# Fitting a minibinder to mannose-6-phosphate isomerase

Picture a helix lying on the surface of a protein, with a second helix and a few strands close by. That was the surface our binder covered on its target, mannose-6-phosphate isomerase from Sphingobacteriaceae.

The target sequence: MRISYKRDLFEEVKAKLALQGFRIASLDQSQPWGGFLLIDEAQSMQFAKMYFKNWKMNQYVSPHLPMKPKILVVEPKRAIAWQYHLRRAEWWQVLVGEVGVITSDNDEEGTLSIKQSNELMELSPGKRHRLVGLKDWAVIAQIWHHVDAQNPSDDHDVVRLNDNFLDKQAI

The starting minibinder, 71 residues long: MSFDDLSPDAKRRVEAARRLYPGYSLALKKNPDGSLTLTITKDPGDKLRVRIDDDQAAWKLADDDDDDDDD

All the structures and outcomes here were computed, and none was checked by experiment. Each candidate was made from the best design so far and compared with it, so try guessing as we go.

## The binder's tail, second strand and first helix

We began with D68N, removing a charge from the binder's acidic tail. The starting design had no reliable placement on the target, so we couldn't say what Asp68, or any of its other residues, touched. Predicted binding was essentially unchanged. Asn68 found no consistent partner, which may be why it mattered so little.

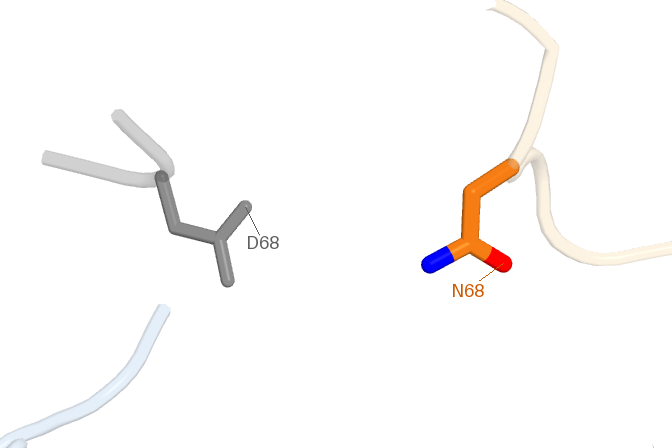
D68N, with the old binder laid onto the new pose, the old side chain gray and the new one orange; target residues, blue in close-ups, are too distant to appear. Only one of the repeated predictions is pictured each time, with dashes for its possible hydrogen bonds; some don't hold up in repeat predictions, and the text doesn't count them.

Next came L38M in the binder's second strand, where Leu38 likewise had no known contacts. The candidate ranked about the same. Methionine kept the position hydrophobic but made no lasting contact with the target.

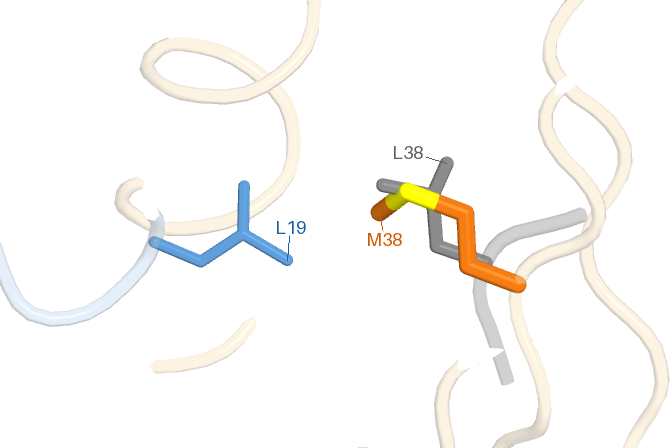
L38M beside target Leu19.

The third candidate combined A17L and L20K in the binder's first helix, L48V in its third strand and A62G in the loop leading to its tail. It ranked worse. Its placement was uncertain too, leaving no contacts to explain why.

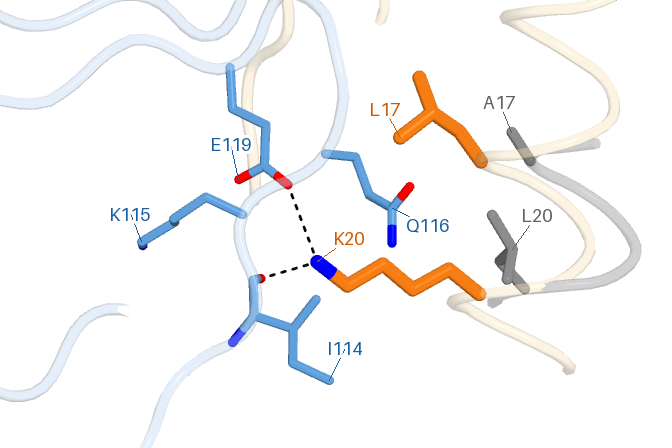
L20K and A17L with target Ile114, Lys115, Gln116 and Glu119, the old binder laid onto the new pose.

What about L20F alone, putting a ring on that binder helix? Predicted affinity decreased. Extra bulk may have been unwelcome, though without a dependable pose that was only a guess.

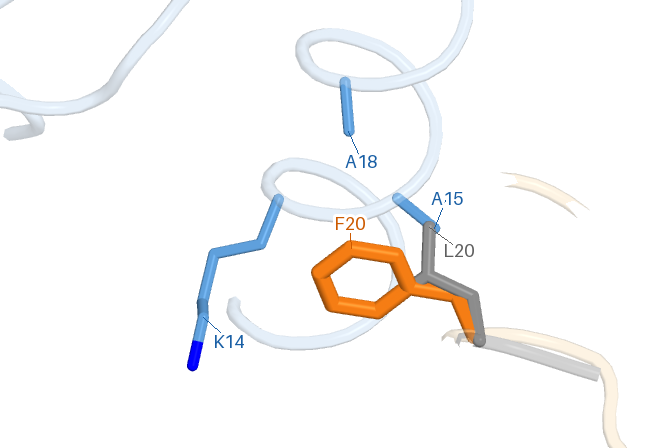
L20F with target Lys14, Ala15 and Ala18, the old binder superimposed on the new pose.

A62K replaced a small residue in the binder's loop with a long, positive one. The swap was computed to be unfavorable. Again no clear complex emerged, and the cause stayed unknown.

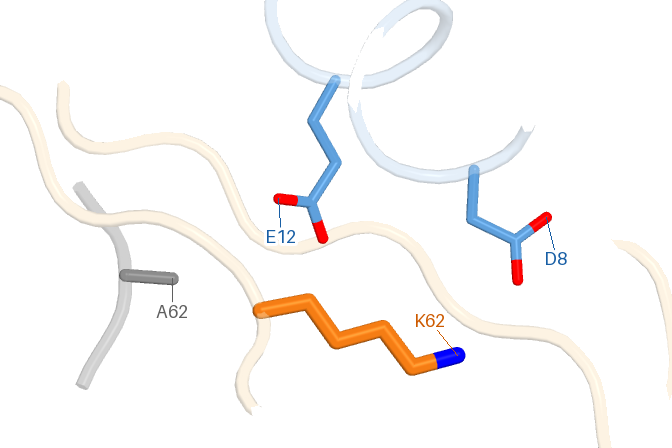
A62K with target Asp8 and Glu12, the old binder overlaid on the new pose.

In the same loop, A57Y added a ring while K60E reversed a charge. Predicted binding was reduced. With the pose unresolved, we couldn't assign the loss to either.

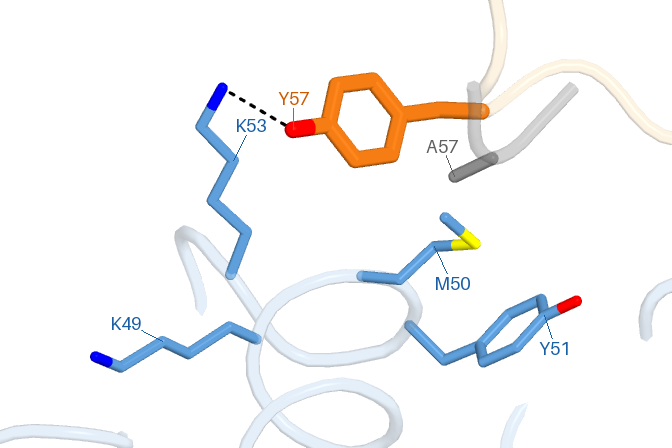
A57Y near target Lys49, Met50, Tyr51 and Lys53.

Then came a set of large aromatics: L20W and Y21W around the end of the binder's helix, with L61W and A62Y in its loop. Predicted affinity was lower. All that added surface produced no convincing placement, and the starting design remained the best so far.

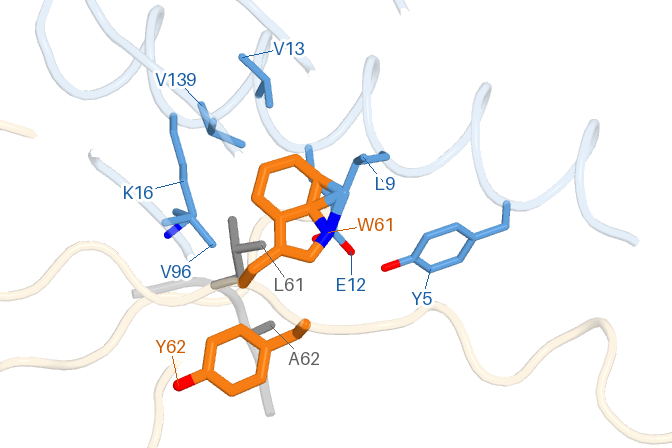
L61W and A62Y among target residues including Leu9, Glu12, Val96 and Val139.

## Around the target's Leu19

R13Q and A17G removed a positive charge and a methyl group from the binder's helix, at positions whose contacts were still unknown. This candidate ranked better, and both swaps were carried forward. In the modelled complex, binder Gln13 rested against target Leu19, which binder Gly17 just grazed. Smaller side chains may have let the helix approach, but neither swap was tested alone.

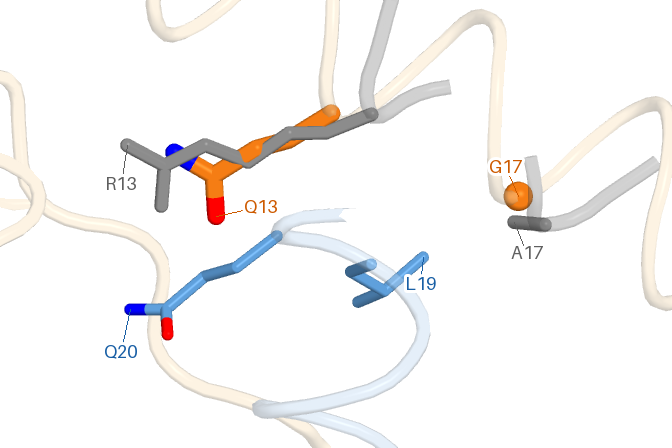
R13Q and A17G beside target Leu19 and Gln20.

Binder Leu38 now also lay against target Leu19, and L38I shifted its branch point. Predicted affinity hardly moved, so leucine stayed. Ile38 only brushed target Leu19, suggesting that close packing from this position was not critical.

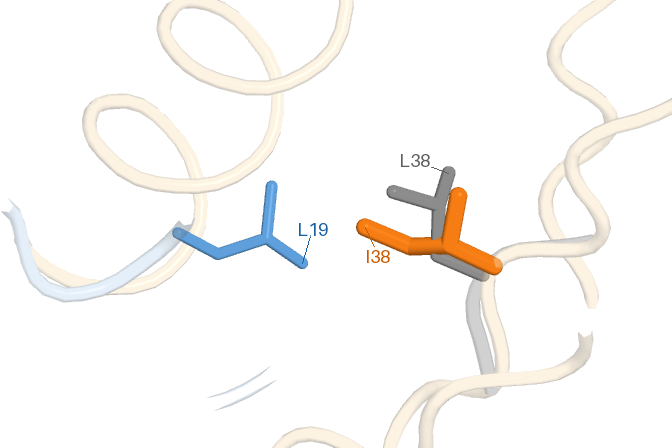
L38I next to target Leu19.

Binder Ala16 was another neighbor of that leucine, and A16N gave it an amide. Predicted affinity increased sharply, making this the best design so far. Asn16 kept the packing and added a hydrogen bond to the backbone of target Leu19, while binder Gln13 gained contact with target Gln20. Backbone carbonyls at the end of a helix often lack partners, so the amide probably donated a hydrogen bond there and helped fix the binder's position.

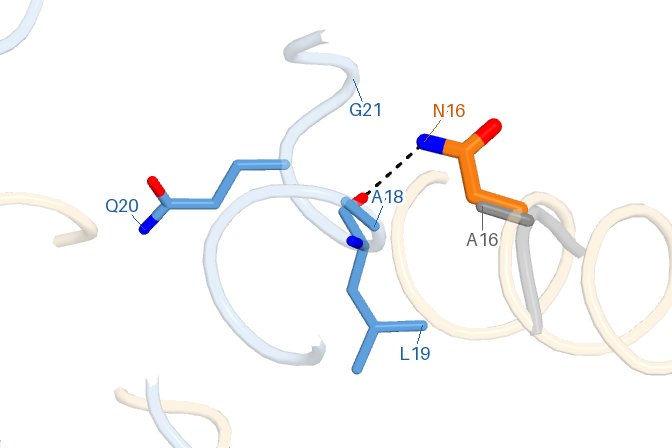
A16N with target Ala18, Leu19, Gln20 and Gly21.

N16E then exchanged that amide, bonded to target Leu19, for a longer, acidic side chain. The candidate ranked worse, and we kept asparagine. Binder Glu16 still touched the leucine, but the hydrogen bond was gone, as you would expect if the site needed a donor. Farther away, binder Gln56 lost its backbone hydrogen bond to target Gln20, and binder Ala57 parted from target Tyr51.

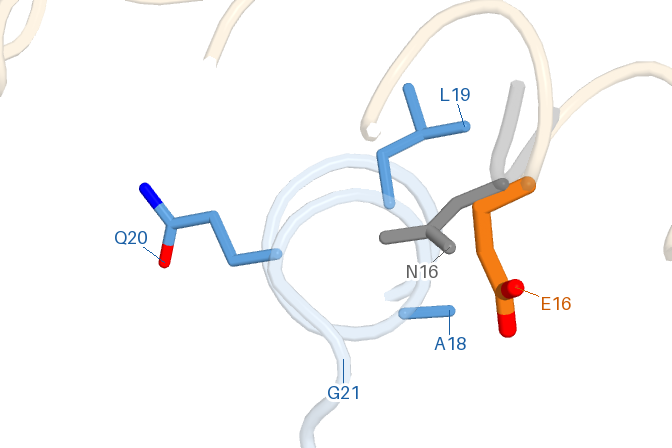
N16E with target Ala18, Leu19, Gln20 and Gly21.

## Along the target helix

Binder Leu20 sat against target Ala18, and L20A cut it back to a methyl group. Predicted binding was improved, and the swap was kept. Ala20 scarcely reached target Ala18, but binder Tyr21, Leu48 and Ile52 picked up contacts with target Ala15, Glu12 and Leu19, respectively. In exchange, binder Gln13 left target Gln20, and binder Trp59 left target Ile71. The smaller residue probably let the binder settle along the helix, a reading that also fit the earlier loss with phenylalanine.

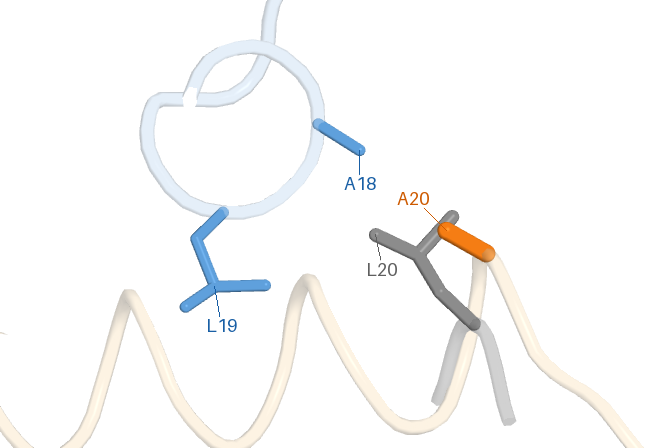
L20A beside target Ala18 and Leu19.

The next candidate carried N16W, L48K, R51W and A62K. Binder Asn16 had been bonded to target Leu19, and binder Leu48 had covered target Glu11, Glu12 and Ala15. Binder Arg51 and Ala62 had made backbone hydrogen bonds to target Lys16 and Glu12, respectively. Predicted affinity was far lower, and the candidate was set aside. The binder could no longer be placed reliably. Losing the asparagine's bond was a plausible contributor, but any of the swaps could have shared the blame.

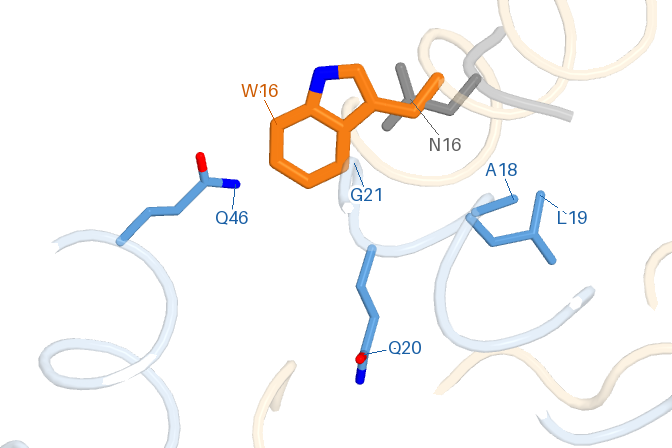
N16W with target Ala18, Leu19, Gln20, Gly21 and Gln46.

Now consider Q13M, R49W, R51Y and A58Q. Binder Gln13 had leaned on target Leu19, and binder Arg49 had skimmed target Glu12. Target Lys16 had a backbone hydrogen bond with binder Arg51 and a faint contact with binder Ala58. The combination was computed to be unfavorable and was dropped. Binder Met13 reached target Lys16 as well as Leu19, binder Tyr51 and Gln58 made backbone hydrogen bonds to that lysine, and binder Trp49 stayed marginal. However, binder Leu48 lost its packing on target Glu12 and Ala15, and binder Ile52 came away from target Leu19. Those losses may have outweighed the local gains.

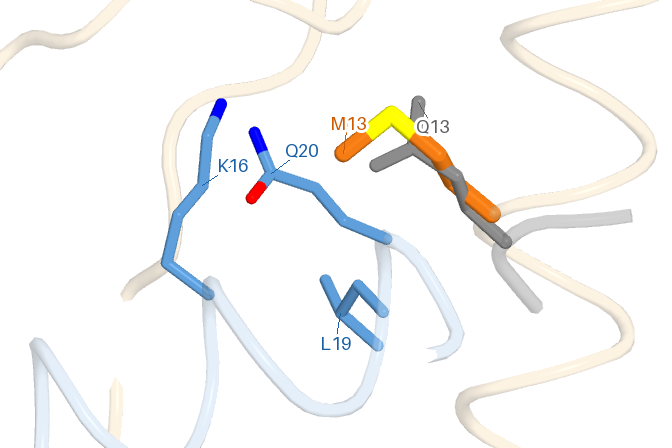
Q13M with target Lys16, Leu19 and Gln20.

## The target helix and its neighboring strands

A20W and L61H came together. Binder Ala20 had lightly touched target Ala18, while binder Leu61 had nestled against target Leu9, Glu12 and Val96. This candidate ranked far worse, and neither swap survived. Binder Trp20 pressed on target Ala18, binder His61 only grazed target Tyr5, Leu9 and Glu12, and binder Ala62 lost its backbone hydrogen bond to target Glu12. Renewed bulk at position 20, a more polar ring in a hydrophobic patch, or both could have been responsible.

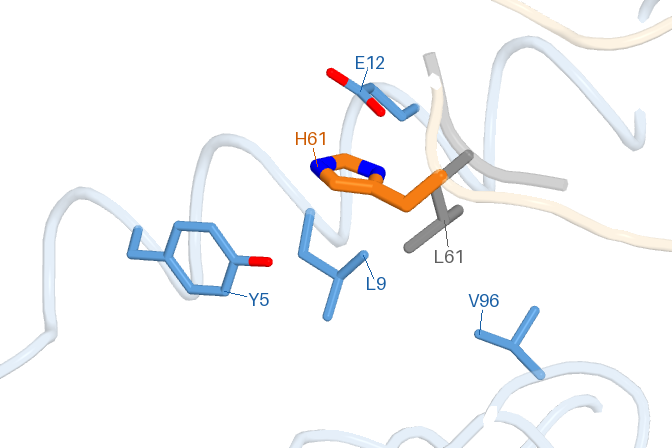
L61H among target Tyr5, Leu9, Glu12 and Val96.

L48I reshaped the binder leucine that spanned target Glu11, Glu12 and Ala15. Predicted binding was about the same, and leucine remained. Ile48 packed only against target Glu11, so the position seemed to tolerate some loss of contact.

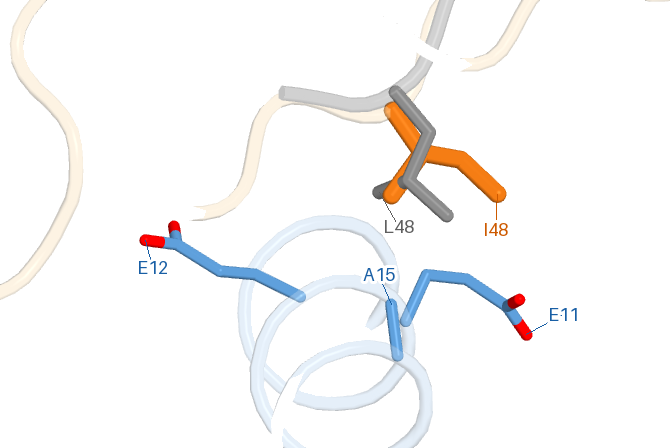
L48I beside target Glu11, Glu12 and Ala15.

L61F put a nonpolar ring where binder Leu61 met target Leu9, Glu12 and Val96. The candidate ranked roughly level with the best design so far and wasn't adopted. Phe61 kept those partners and also reached target Val13 and Val139. Apparently either hydrophobic side chain suited the patch, and the extra contacts brought no clear benefit.

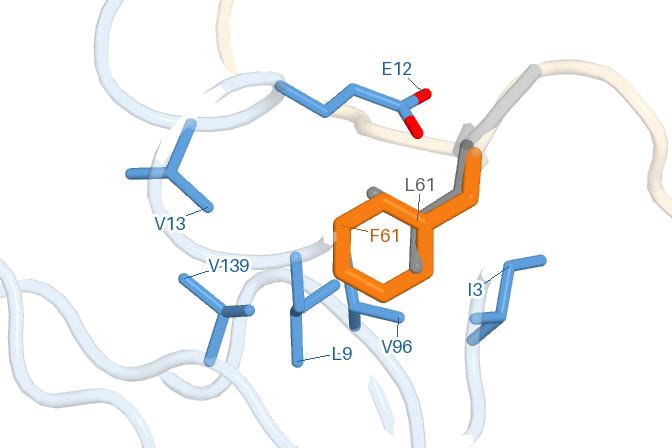
L61F among target Ile3, Leu9, Glu12, Val13, Val96 and Val139.

L61F then appeared alongside I40L, D53F and Q56P. Binder Ile40, in the second strand, had no regular target partner, and binder Asp53 formed a salt bridge with target Lys16. Binder Gln56 touched target Met50 and made a backbone hydrogen bond to target Gln20, while binder Leu61 sat as before. Predicted affinity was higher, and all four swaps were kept.

Binder Leu40 still had no regular partner, binder Phe53 gave up the salt bridge for a glancing contact, and binder Pro56 preserved the glutamine's interactions. Binder Phe61 lay against target Leu9, Val96, Trp137 and Val139. Binder Trp59 regained target Ile71 but lost a hydrogen bond to target Tyr51. Proline may have stiffened the loop in a useful shape, though the contacts didn't settle the cause. Since L61F alone had been neutral, the gain presumably needed at least one of its companions.

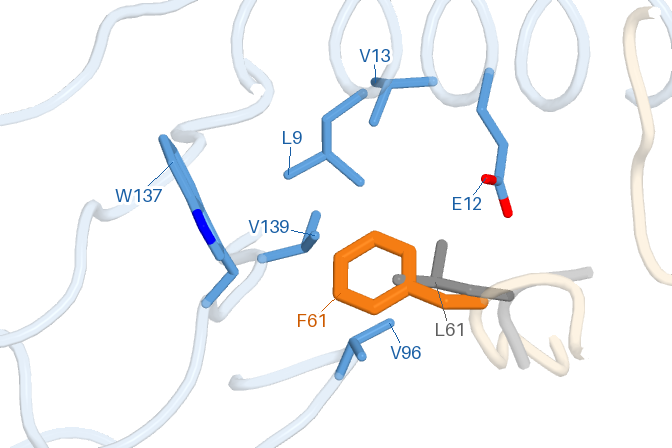
L61F among target Leu9, Glu12, Val13, Val96, Trp137 and Val139.

## The whole interface

That candidate was the best overall, carrying R13Q, A16N, A17G, L20A, I40L, D53F, Q56P and L61F. It ranked far better than the start, and its interface was predicted with confidence.

Its sequence: MSFDDLSPDAKRQVENGRRAYPGYSLALKKNPDGSLTLTLTKDPGDKLRVRIFDDPAAWKFADDDDDDDDD

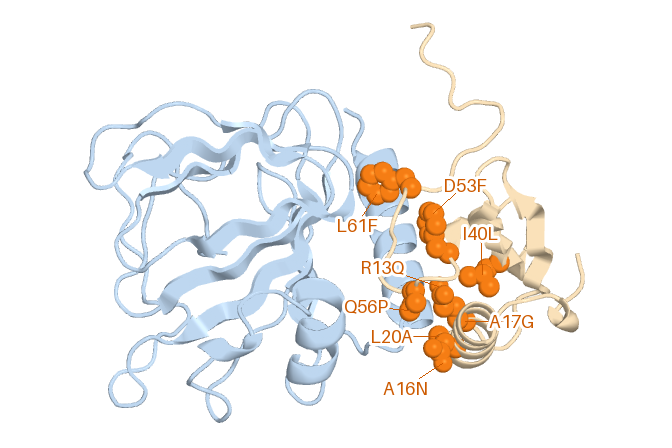
The final complex, with the target pale blue, the binder pale orange and side chains that differ from the start as orange spheres.

So what did this target want? On the binder's helix, the predictions favored asparagine at 16, hydrogen bonding to the backbone of target Leu19, and a small residue at 20. Binder Gln13 and Gly17 were favored as a pair.

Along the target helix, the favored design laid binder Tyr21, Leu38, Leu48, Val50 and Ile52 as a largely nonpolar surface around target Ala15 and Leu19. Isoleucine was tolerated at binder positions 38 and 48, and backbone hydrogen bonds tied positions 51, 56, 58 and 62 to the target.

In the binder's loop, position 61 suited leucine or phenylalanine. Binder Trp59 reached among target Val13, Lys16, Leu17, Tyr51, Ile71, Leu95, Val96 and Val139 and looked like a central anchor, although no swap tested it.

The predictions argued against an acid at binder position 16 and bulk at 20 and, less certainly, against histidine at 61 or adding several large aromatics at once. They favored a well-placed hydrogen bond donor, hydrophobic side chains on the hydrophobic patches, and enough room for the two surfaces to meet.